# Mutating a minibinder against a Megavirus F-box protein

The target is a putative F-box and FNIP repeat-containing protein from Megavirus.

Target sequence: MNFLDICDDVMINILNLIPDRDKFNLLLTCHRIYDLHNHIWFSDKTYPYVEVSDSKFRFKKIEYIAHTLDIPYGITLLNMEIGQQINYIPPTVKKIHFYLRSSGNKGKSTRFDKLIDYIGGENINIYKNVTHIMFDPRFNRSVKGLIPSGITHLNFGSDFNQSIKNSIPHGVKK

Starting binder: MLFFSSGSGSDSRRFQRFVESLLDFRAASDEFERESAGMSRADKLESYIEMLEERRERKRRER

Here is the predicted structure of the unmutated complex.
């Protein structure tokens, strides 16, 4: 086994081309590869923030469930409950998944109605770096005038049946 | 499968536990995909969020 004779630059290039699972297995068996952790990216899966937050390794895709107004820097995918108010989204966030909880009270849709106002209404600038939005499959409200112009990918759920005429920015590639 | 043992063993053990934790998450994610294959997309998304919240709470208790 001669992979340990490879120079660091070549090793880094190889490590960044193989699946993350193979990177983990090599890191457990070879001390030298551990010293390269600042140059190795884990990229084939989205990892939850709680699993990676104390790590010195680099992760391309980190997801977070927004429970408070404090969202960590470095999050790339933000899971937000529909109706949740938030005043700041770190510029690293490129994707938002809006979700619904069915275990909540069924009559709570009034908060759901206000979600659209926060996307495109009072503080649209917090979404200026976001390029991808995915709505919960049960989401079915008009988005006219509420989708930020920087969005390139927009996924409505299977229950969505509203008109999107003049509602979708020209850059959307869906 | 041979591990290199080094003179910095305590850092290696912390690192090893971290990597094993990530492998555990990946295994849990694979199991979730298998168990949820017959679910509606809405139920699957809700269950996925619940899995992530449970793992977050477990980590918080371990501190």
């Amino acid at each position: 086994m001669n992979f340990l004779d490879i120079c660091d630059d070549v090793m880094i290039n190889i490590l960044n081309l193989i699946p993350d699972r193979d990177k983990f297995n090599l890191l457990l068996t070879c001390h030298r590869i551990y010293d390269l952790h600042n140059h190795i990216w884990f990229s084939d899966k989205t990892y939850p923030y709680v699993e990676v937050s104390d790590s010195k390794f680099r992760f391309k895709k980190i997801e977070y469930i927004a429970h408070t107004l404090d969202i960590p820097y470095g999050i790339t995918l933000l899971n937000m409950e529909i109706g949740q108010q938030i005043n700041y989204i770190p510029p690293t966030v490129k994707k938002i998944h809006f979700y619904l909880r069915s275990s909540g009270n069924k009559g709570k849709s009034t908060r759901f109605d206000k979600l659209i106002d926060y996307i495109g209404g009072e503080n649209i600038n917090i979404y200026k770096n976001v390029t991808h939005i995915m709505f919960d499959p049960r989401f079915n409200r008009s988005v006219k005038g509420l989708i930020p112009s920087g969005i390139t990918h927009l996924n409505f759920g299977s229950d969505f049946n509203q008109s999107i005429k003049n509602s979708i920015p020209h850059g959307v590639k869906k | 499968m041979l591990f290199f043992s080094s003179g910095s063993g305590s850092d290696s053990r912390r690192f090893q536990r971290f990597v094993e934790s990530l492998l555990d998450f990946r295994a849990a994610s694979d199991e979730f995909e298998r168990e949820s294959a017959g679910m509606s997309r809405a139920d699957k998304l809700e269950s996925y969020i619940e899995m992530l919240e449970e793992r977050r709470e477990r980590k918080r208790r371990e501190r």

All structures and binding effects here are model predictions, not experimental findings.

## Candidate 1: L45R

What does L45R, in the binder's second helix, do to the starting design?

Prediction: The mutation is predicted to be beneficial, and this candidate becomes the baseline, the design to beat. Leucine packs against target Y99 and D136. Arginine keeps Y99, packs against target H97, and hydrogen-bonds to target N79 and the H97 backbone. Its long chain and polar tip probably satisfy groups that leucine cannot.

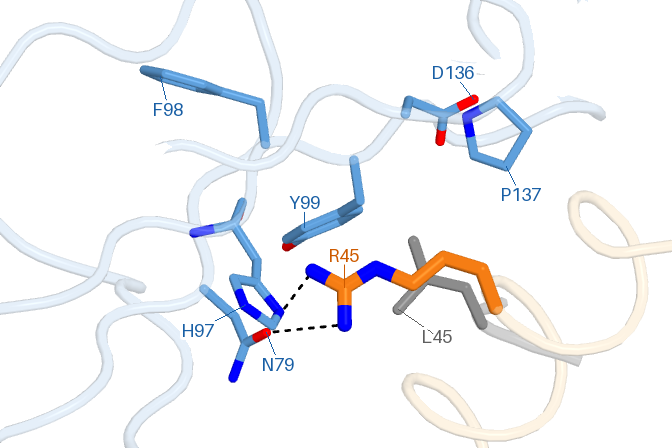
L45R beside target N79, H97 and Y99, with the old side chain gray, the new one orange and target residues blue. In every panel, a dashed line is a polar contact in that particular model; the text counts only contacts that most of the models share.

## Candidate 2: F18T, R55E

How do F18T in helix 1 and R55E in helix 2 fare together?

Prediction: The pair is predicted to be severely damaging, with no reliable bound structure. Binder F18 covers target S55, F57 and F59, while binder R55 forms a salt bridge with target E51. Threonine offers less surface and glutamate could repel E51, so either may be responsible.

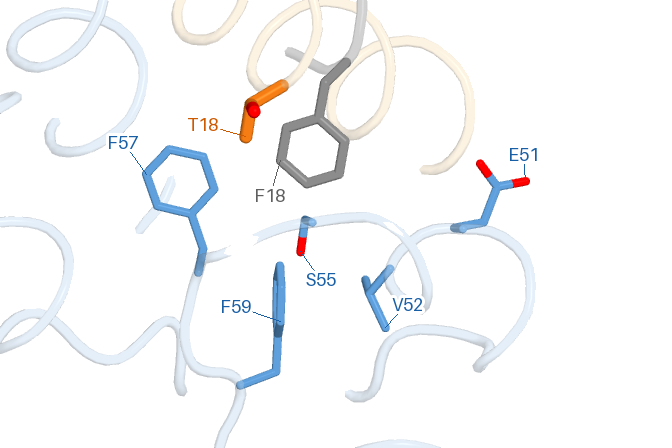
F18T overlaid on the baseline pose, near target S55, F57 and F59.

## Candidate 3: Q16E

What follows from Q16E in helix 1?

Prediction: This is a far poorer predicted binder, and it cannot be placed confidently on the target. Binder Q16 only grazes target L28, so the contacts do not explain the size of the loss.

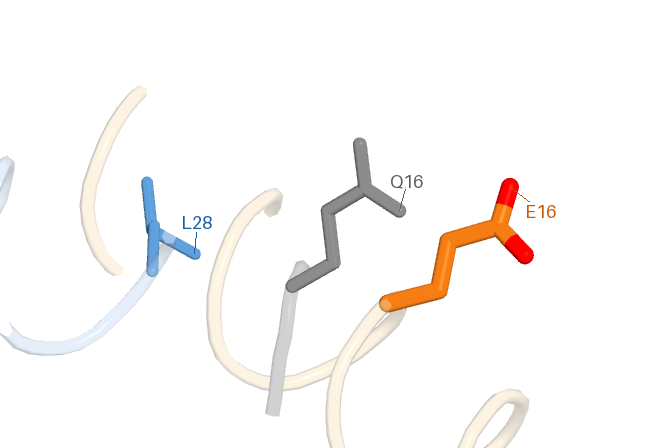
Q16E overlaid on the baseline pose, near target L28.

## Candidate 4: F18H, V19M, F25W

How does helix 1 respond to F18H, V19M and F25W?

Prediction: The candidate comes out ahead in the prediction and becomes the baseline. Histidine gives up target F59 but still contacts target F57 and adds a hydrogen bond to target S55. Methionine extends valine's packing on target F24 and L28 to L27 and F57. Tryptophan loses target K45, retains target Y47, P48 and E51, and hydrogen-bonds to the target T46 backbone. Binder D30 also pairs with target K45. Fuller hydrophobic coverage and rings that hydrogen-bond plausibly help, though no single mutation can be credited.

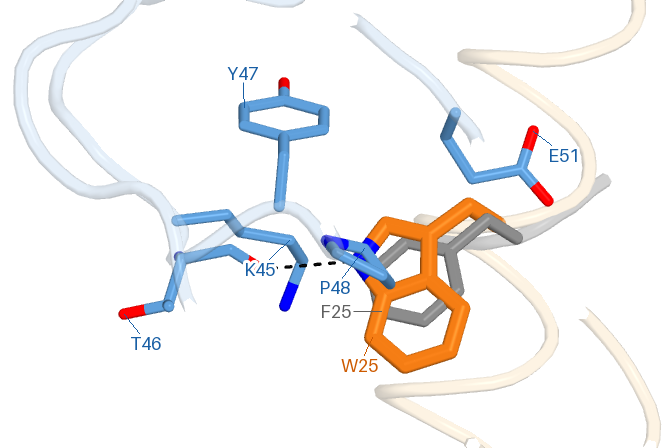
F25W among target K45, T46, Y47, P48 and E51.

## Candidate 5: D30E, Y48L, K59M

What happens with D30E in helix 1 plus Y48L and K59M in helix 2?

Prediction: The set is predicted to be strongly deleterious, leaving no dependable pose. In the baseline, binder D30 and K59 form salt bridges with target K45 and E51, respectively, and binder Y48 hydrogen-bonds to target E63. Glutamate keeps its charge, but leucine lacks the hydroxyl and methionine is uncharged, which may account for the loss.

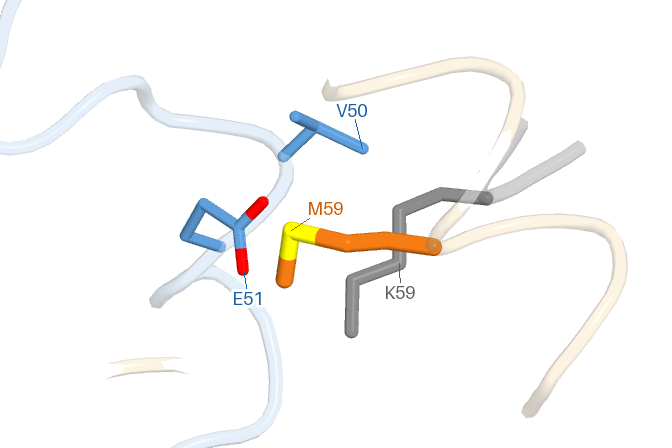
K59M overlaid on the baseline pose, near target V50 and E51.

## Candidate 6: L52M

How does L52M in helix 2 compare with the baseline?

Prediction: It falls far behind in the prediction. Methionine touches the same target residues as leucine, P48, E63 and I65, yet binder W25 loses its hydrogen bond and binder L22 loses target Y47. Leucine's branched shape may help seat both helices.

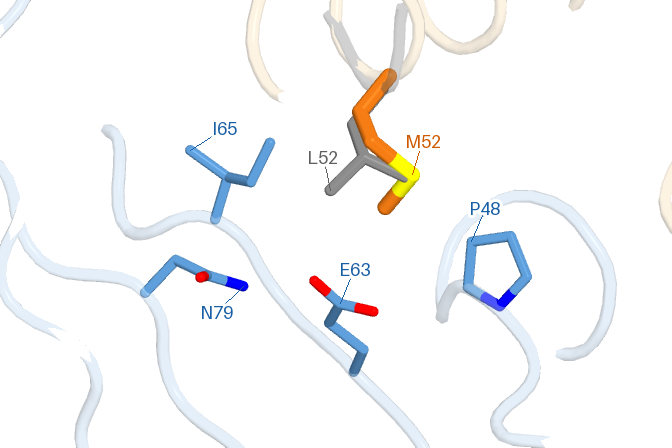
L52M beside target P48, E63 and I65.

## Candidate 7: F3L, L22A

What comes of F3L in the N-terminal loop with L22A in helix 1?

Prediction: The result is a much poorer predicted binder. Binder F3 rests on target T29 and C30, and binder L22 on target F24, Y47 and F59. Neither smaller replacement holds a lasting contact, suggesting lost hydrophobic packing, though this pair cannot show which site matters more.

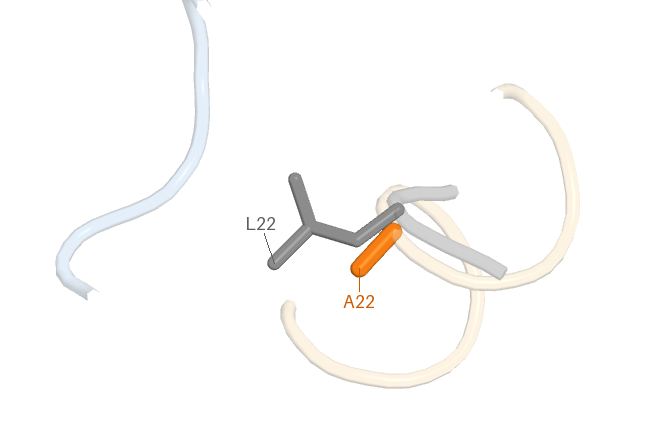
The L22A site, with the old binder overlaid on the new pose and no target residue close enough to draw.

## Candidate 8: M1S, Q16E, A27D

What is the effect of M1S at the N-terminus with Q16E and A27D in helix 1?

Prediction: Together they are predicted to be highly damaging. None of these positions contacts the target consistently, before or after, but binder S21 and W25 lose hydrogen bonds. Q16E is a suspect given candidate 3, although the mechanism is unclear.

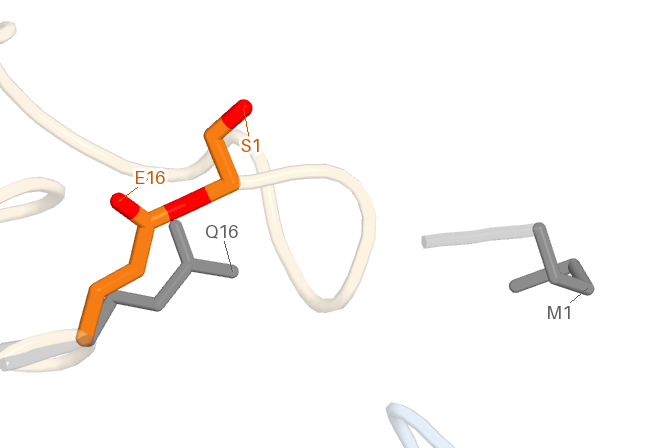
M1S and Q16E, with the old binder overlaid on the new pose and no target residue close enough to draw.

## Candidate 9: A27D

What does A27D do alone?

Prediction: It is predicted to be deleterious, though less so than candidate 8. Neither side chain engages the target steadily, and the same hydrogen bonds from binder S21 and W25 disappear. The effect seems indirect.

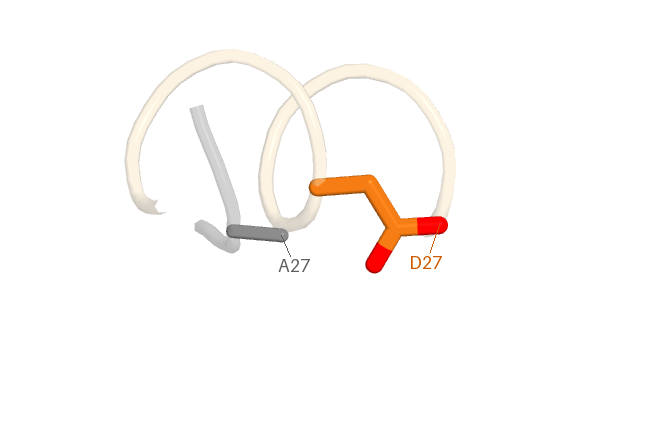
A27D, with no target residue close enough to draw.

## Candidate 10: R55H, R56E

How do the helix 2 neighbours R55H and R56E perform?

Prediction: The pair is predicted to be advantageous and is carried into the new baseline. Histidine replaces arginine's salt bridge to target E51 with a hydrogen bond and packing. Glutamate hydrogen-bonds to target H67, which arginine only leans against, and also contacts target V50. Shorter polar side chains may fit here more closely, but their contributions are not separated.

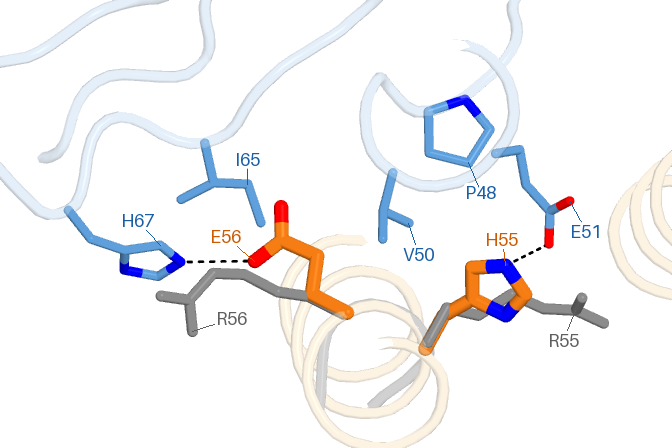
R55H and R56E beside target V50, E51 and H67.

## Candidate 11: F3L, R26L

What if F3L in the loop accompanies R26L in helix 1?

Prediction: The candidate comes out behind in the prediction. Binder R26 forms salt bridges with target D20 and D44 and a hydrogen bond with target Y47. Leucine keeps the packing on target F24, K45 and Y47 but loses those polar links, the likely cost. Binder position 3 shifts from target L28 to T29 and H31.

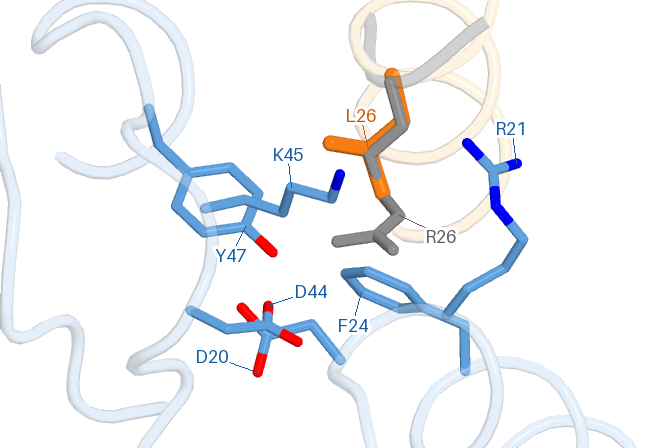
R26L among target D20, F24, D44, K45 and Y47.

## Candidate 12: F3L

How does F3L fare by itself?

Prediction: It is predicted to be neutral and is not kept. Phenylalanine packs against target L28 and shares a backbone hydrogen bond with it, whereas leucine only brushes it. Binder F4 picks up target H31 and Y34, perhaps compensating. This points to R26L as the problem in candidate 11.

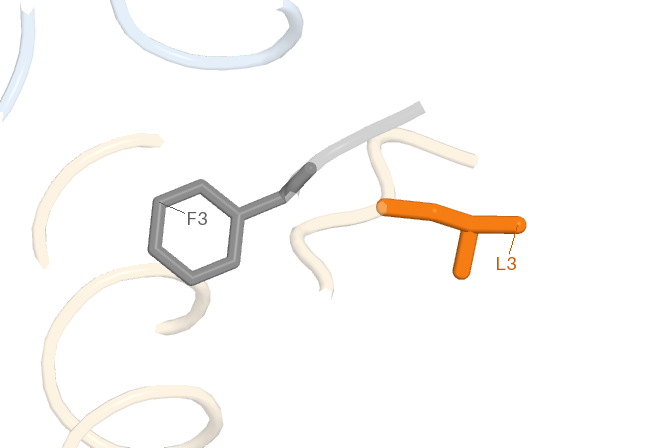
F3L, with the old binder overlaid on the new pose and no target residue close enough to draw.

## Candidate 13: L22A

And L22A by itself?

Prediction: This mutation is predicted to be severely deleterious, with no trustworthy complex. Alanine is probably too small to fill leucine's place among the aromatic target residues F24, Y47 and F59. That could also explain candidate 7.

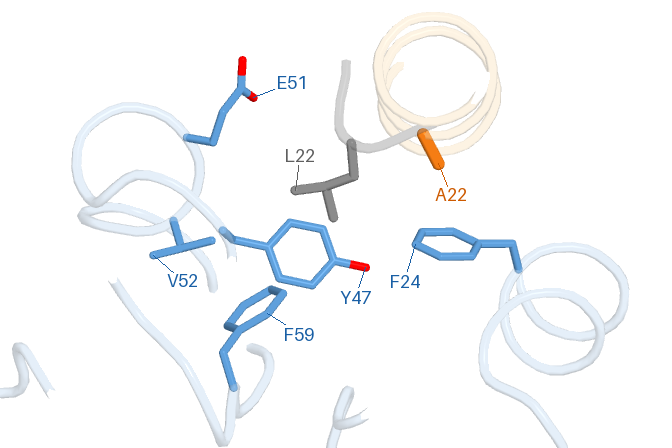
L22A overlaid on the baseline pose, near target F24, Y47 and F59.

## Candidate 14: A27D

What does A27D do on the present baseline?

Prediction: Here it is predicted to be tolerated, but is not adopted. Aspartate forms a salt bridge with target R21, where alanine has no stable partner, while binder E53 loses its packing on target H67. The contrast with candidate 9 suggests that the effect depends on the rest of the binder.

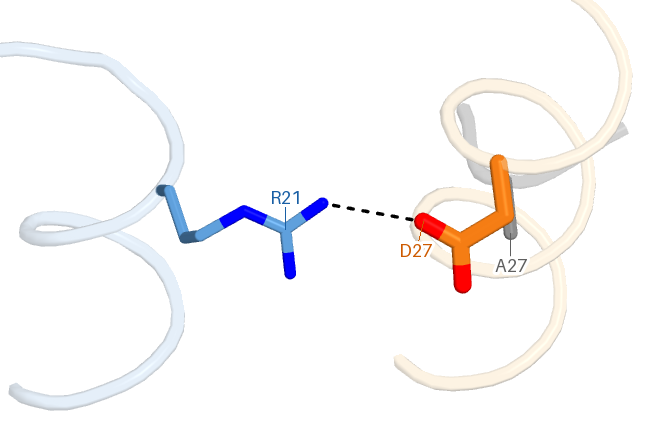
A27D beside target R21.

## Candidate 15: R26L, E50D, R60L

How does R26L behave alongside E50D and R60L in helix 2?

Prediction: This is a poorer predicted binder. Binder positions 50 and 60, previously unengaged, gain a salt bridge to target R101 and packing on target V50, respectively. These apparently cannot offset losing binder R26's links to target D20 and D44.

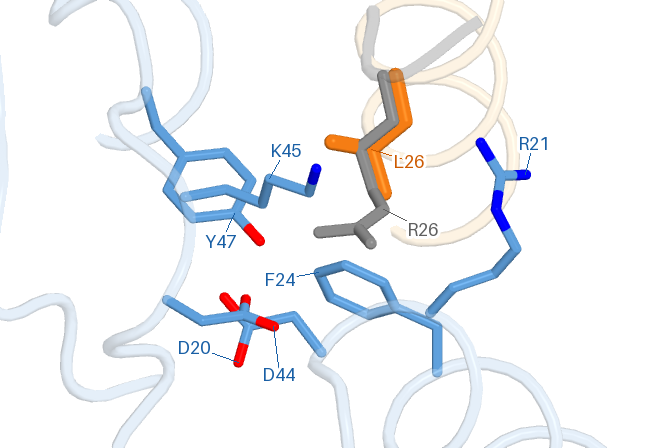
R26L near target D20, R21, D44 and Y47.

## Candidate 16: F4H, R26E, Y48W

What results from F4H in the loop, R26E in helix 1 and Y48W in helix 2?

Prediction: The combination is predicted to be damaging. Glutamate pairs with target K45 but sits near the acidic target D20 and D44, where repulsion is likely. Histidine trades packing on target T29 for a glancing contact with H31, and tryptophan keeps the hydrogen bond to target E63 without the packing. Any of these could contribute.

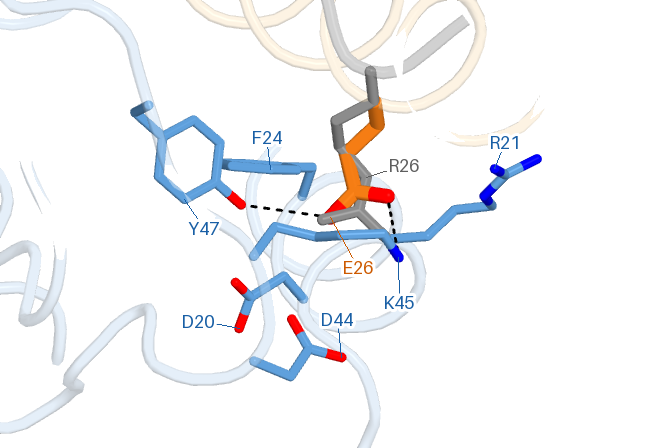
R26E near target D20, D44 and K45.

## Candidate 17: R26L, K44R

What about R26L with K44R in helix 2?

Prediction: The pair ends up behind in the prediction. Binder position 44 has no steady target partner with either residue. Leucine gains a backbone hydrogen bond to target R21 but forfeits arginine's salt bridges, and binder W25 loses its hold on target T46 and Y47. Removing R26 is again the likelier cause.

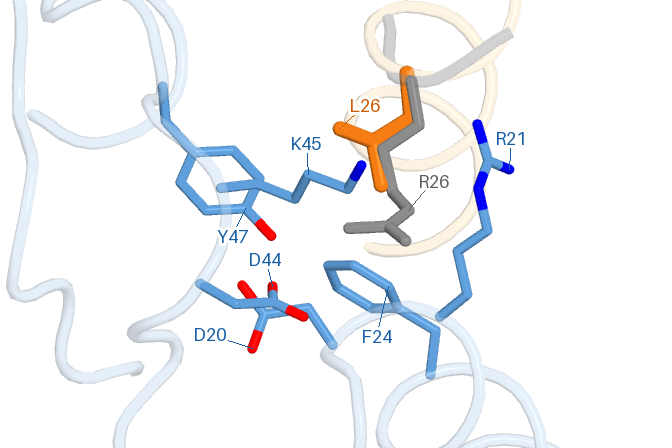
R26L beside target R21, F24, K45 and Y47.

## Candidate 18: E50D

What does E50D contribute alone?

Prediction: It is predicted to be neutral, so the baseline stands. The shorter aspartate forms a salt bridge with target R101 that glutamate does not. Binder E53 already pairs with R101, so another partner may add little.

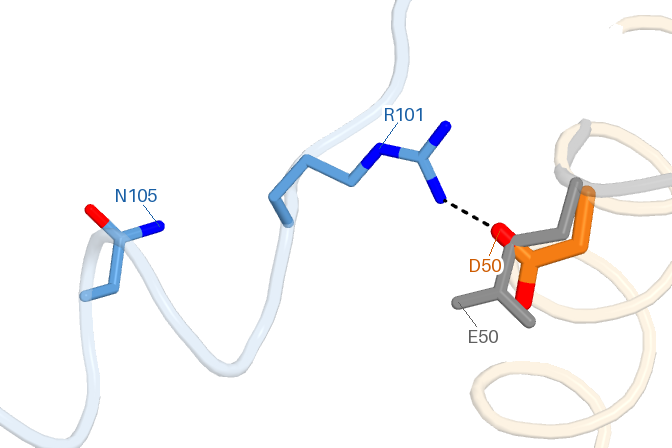
E50D near target R101 and N105.

## Candidate 19: A42T, Y48F, L52R

How does helix 2 respond to A42T, Y48F and L52R?

Prediction: The candidate is a far poorer predicted binder, lacking a credible pose. Threonine adds bulk where alanine meets target R138, phenylalanine removes the hydroxyl that bonds to target E63, and arginine brings charge into leucine's site against target P48 and I65. Candidate 6 makes position 52 a suspect, but the causes are not separated.

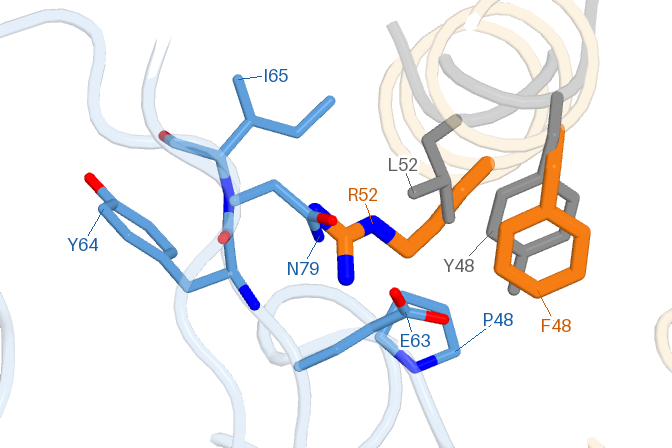
L52R and Y48F overlaid on the baseline pose, near target P48, E63 and I65.

## What this target wants from a binder

The best design is candidate 10, carrying F18H, V19M, F25W, L45R, R55H and R56E. It is a far better predicted binder than the start, with a confidently modelled interface.

Final binder: MLFFSSGSGSDSRRFQRHMESLLDWRAASDEFERESAGMSRADKRESYIEMLEEHEERKRRER

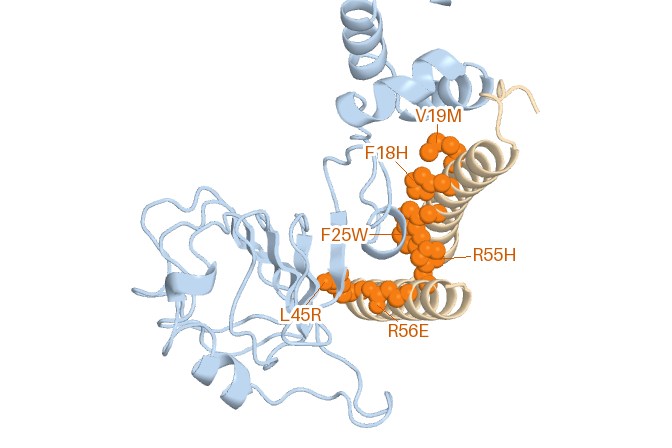
The final complex, with the target pale blue, the binder pale orange and the mutated side chains as orange spheres.

In helix 1, the predictions favor hydrophobic bulk at binder positions 19 and 22, against target F24 and its neighbours, and arginine at 26, facing target D20 and D44. Hydrogen-bonding rings suit binder positions 18 and 25, though they were tested only together with V19M.

In helix 2, they favor arginine at binder position 45, reaching target N79 and H97, and leucine at 52, against target P48 and I65. Histidine at 55 and glutamate at 56 jointly suit target E51 and H67. Binder Y48 seems worth keeping for target E63, although it was never changed alone.

The predictions argue against shrinking binder L22, replacing L52 or R26, or introducing Q16E. Extra salt bridges from binder positions 27 and 50 bring no predicted gain.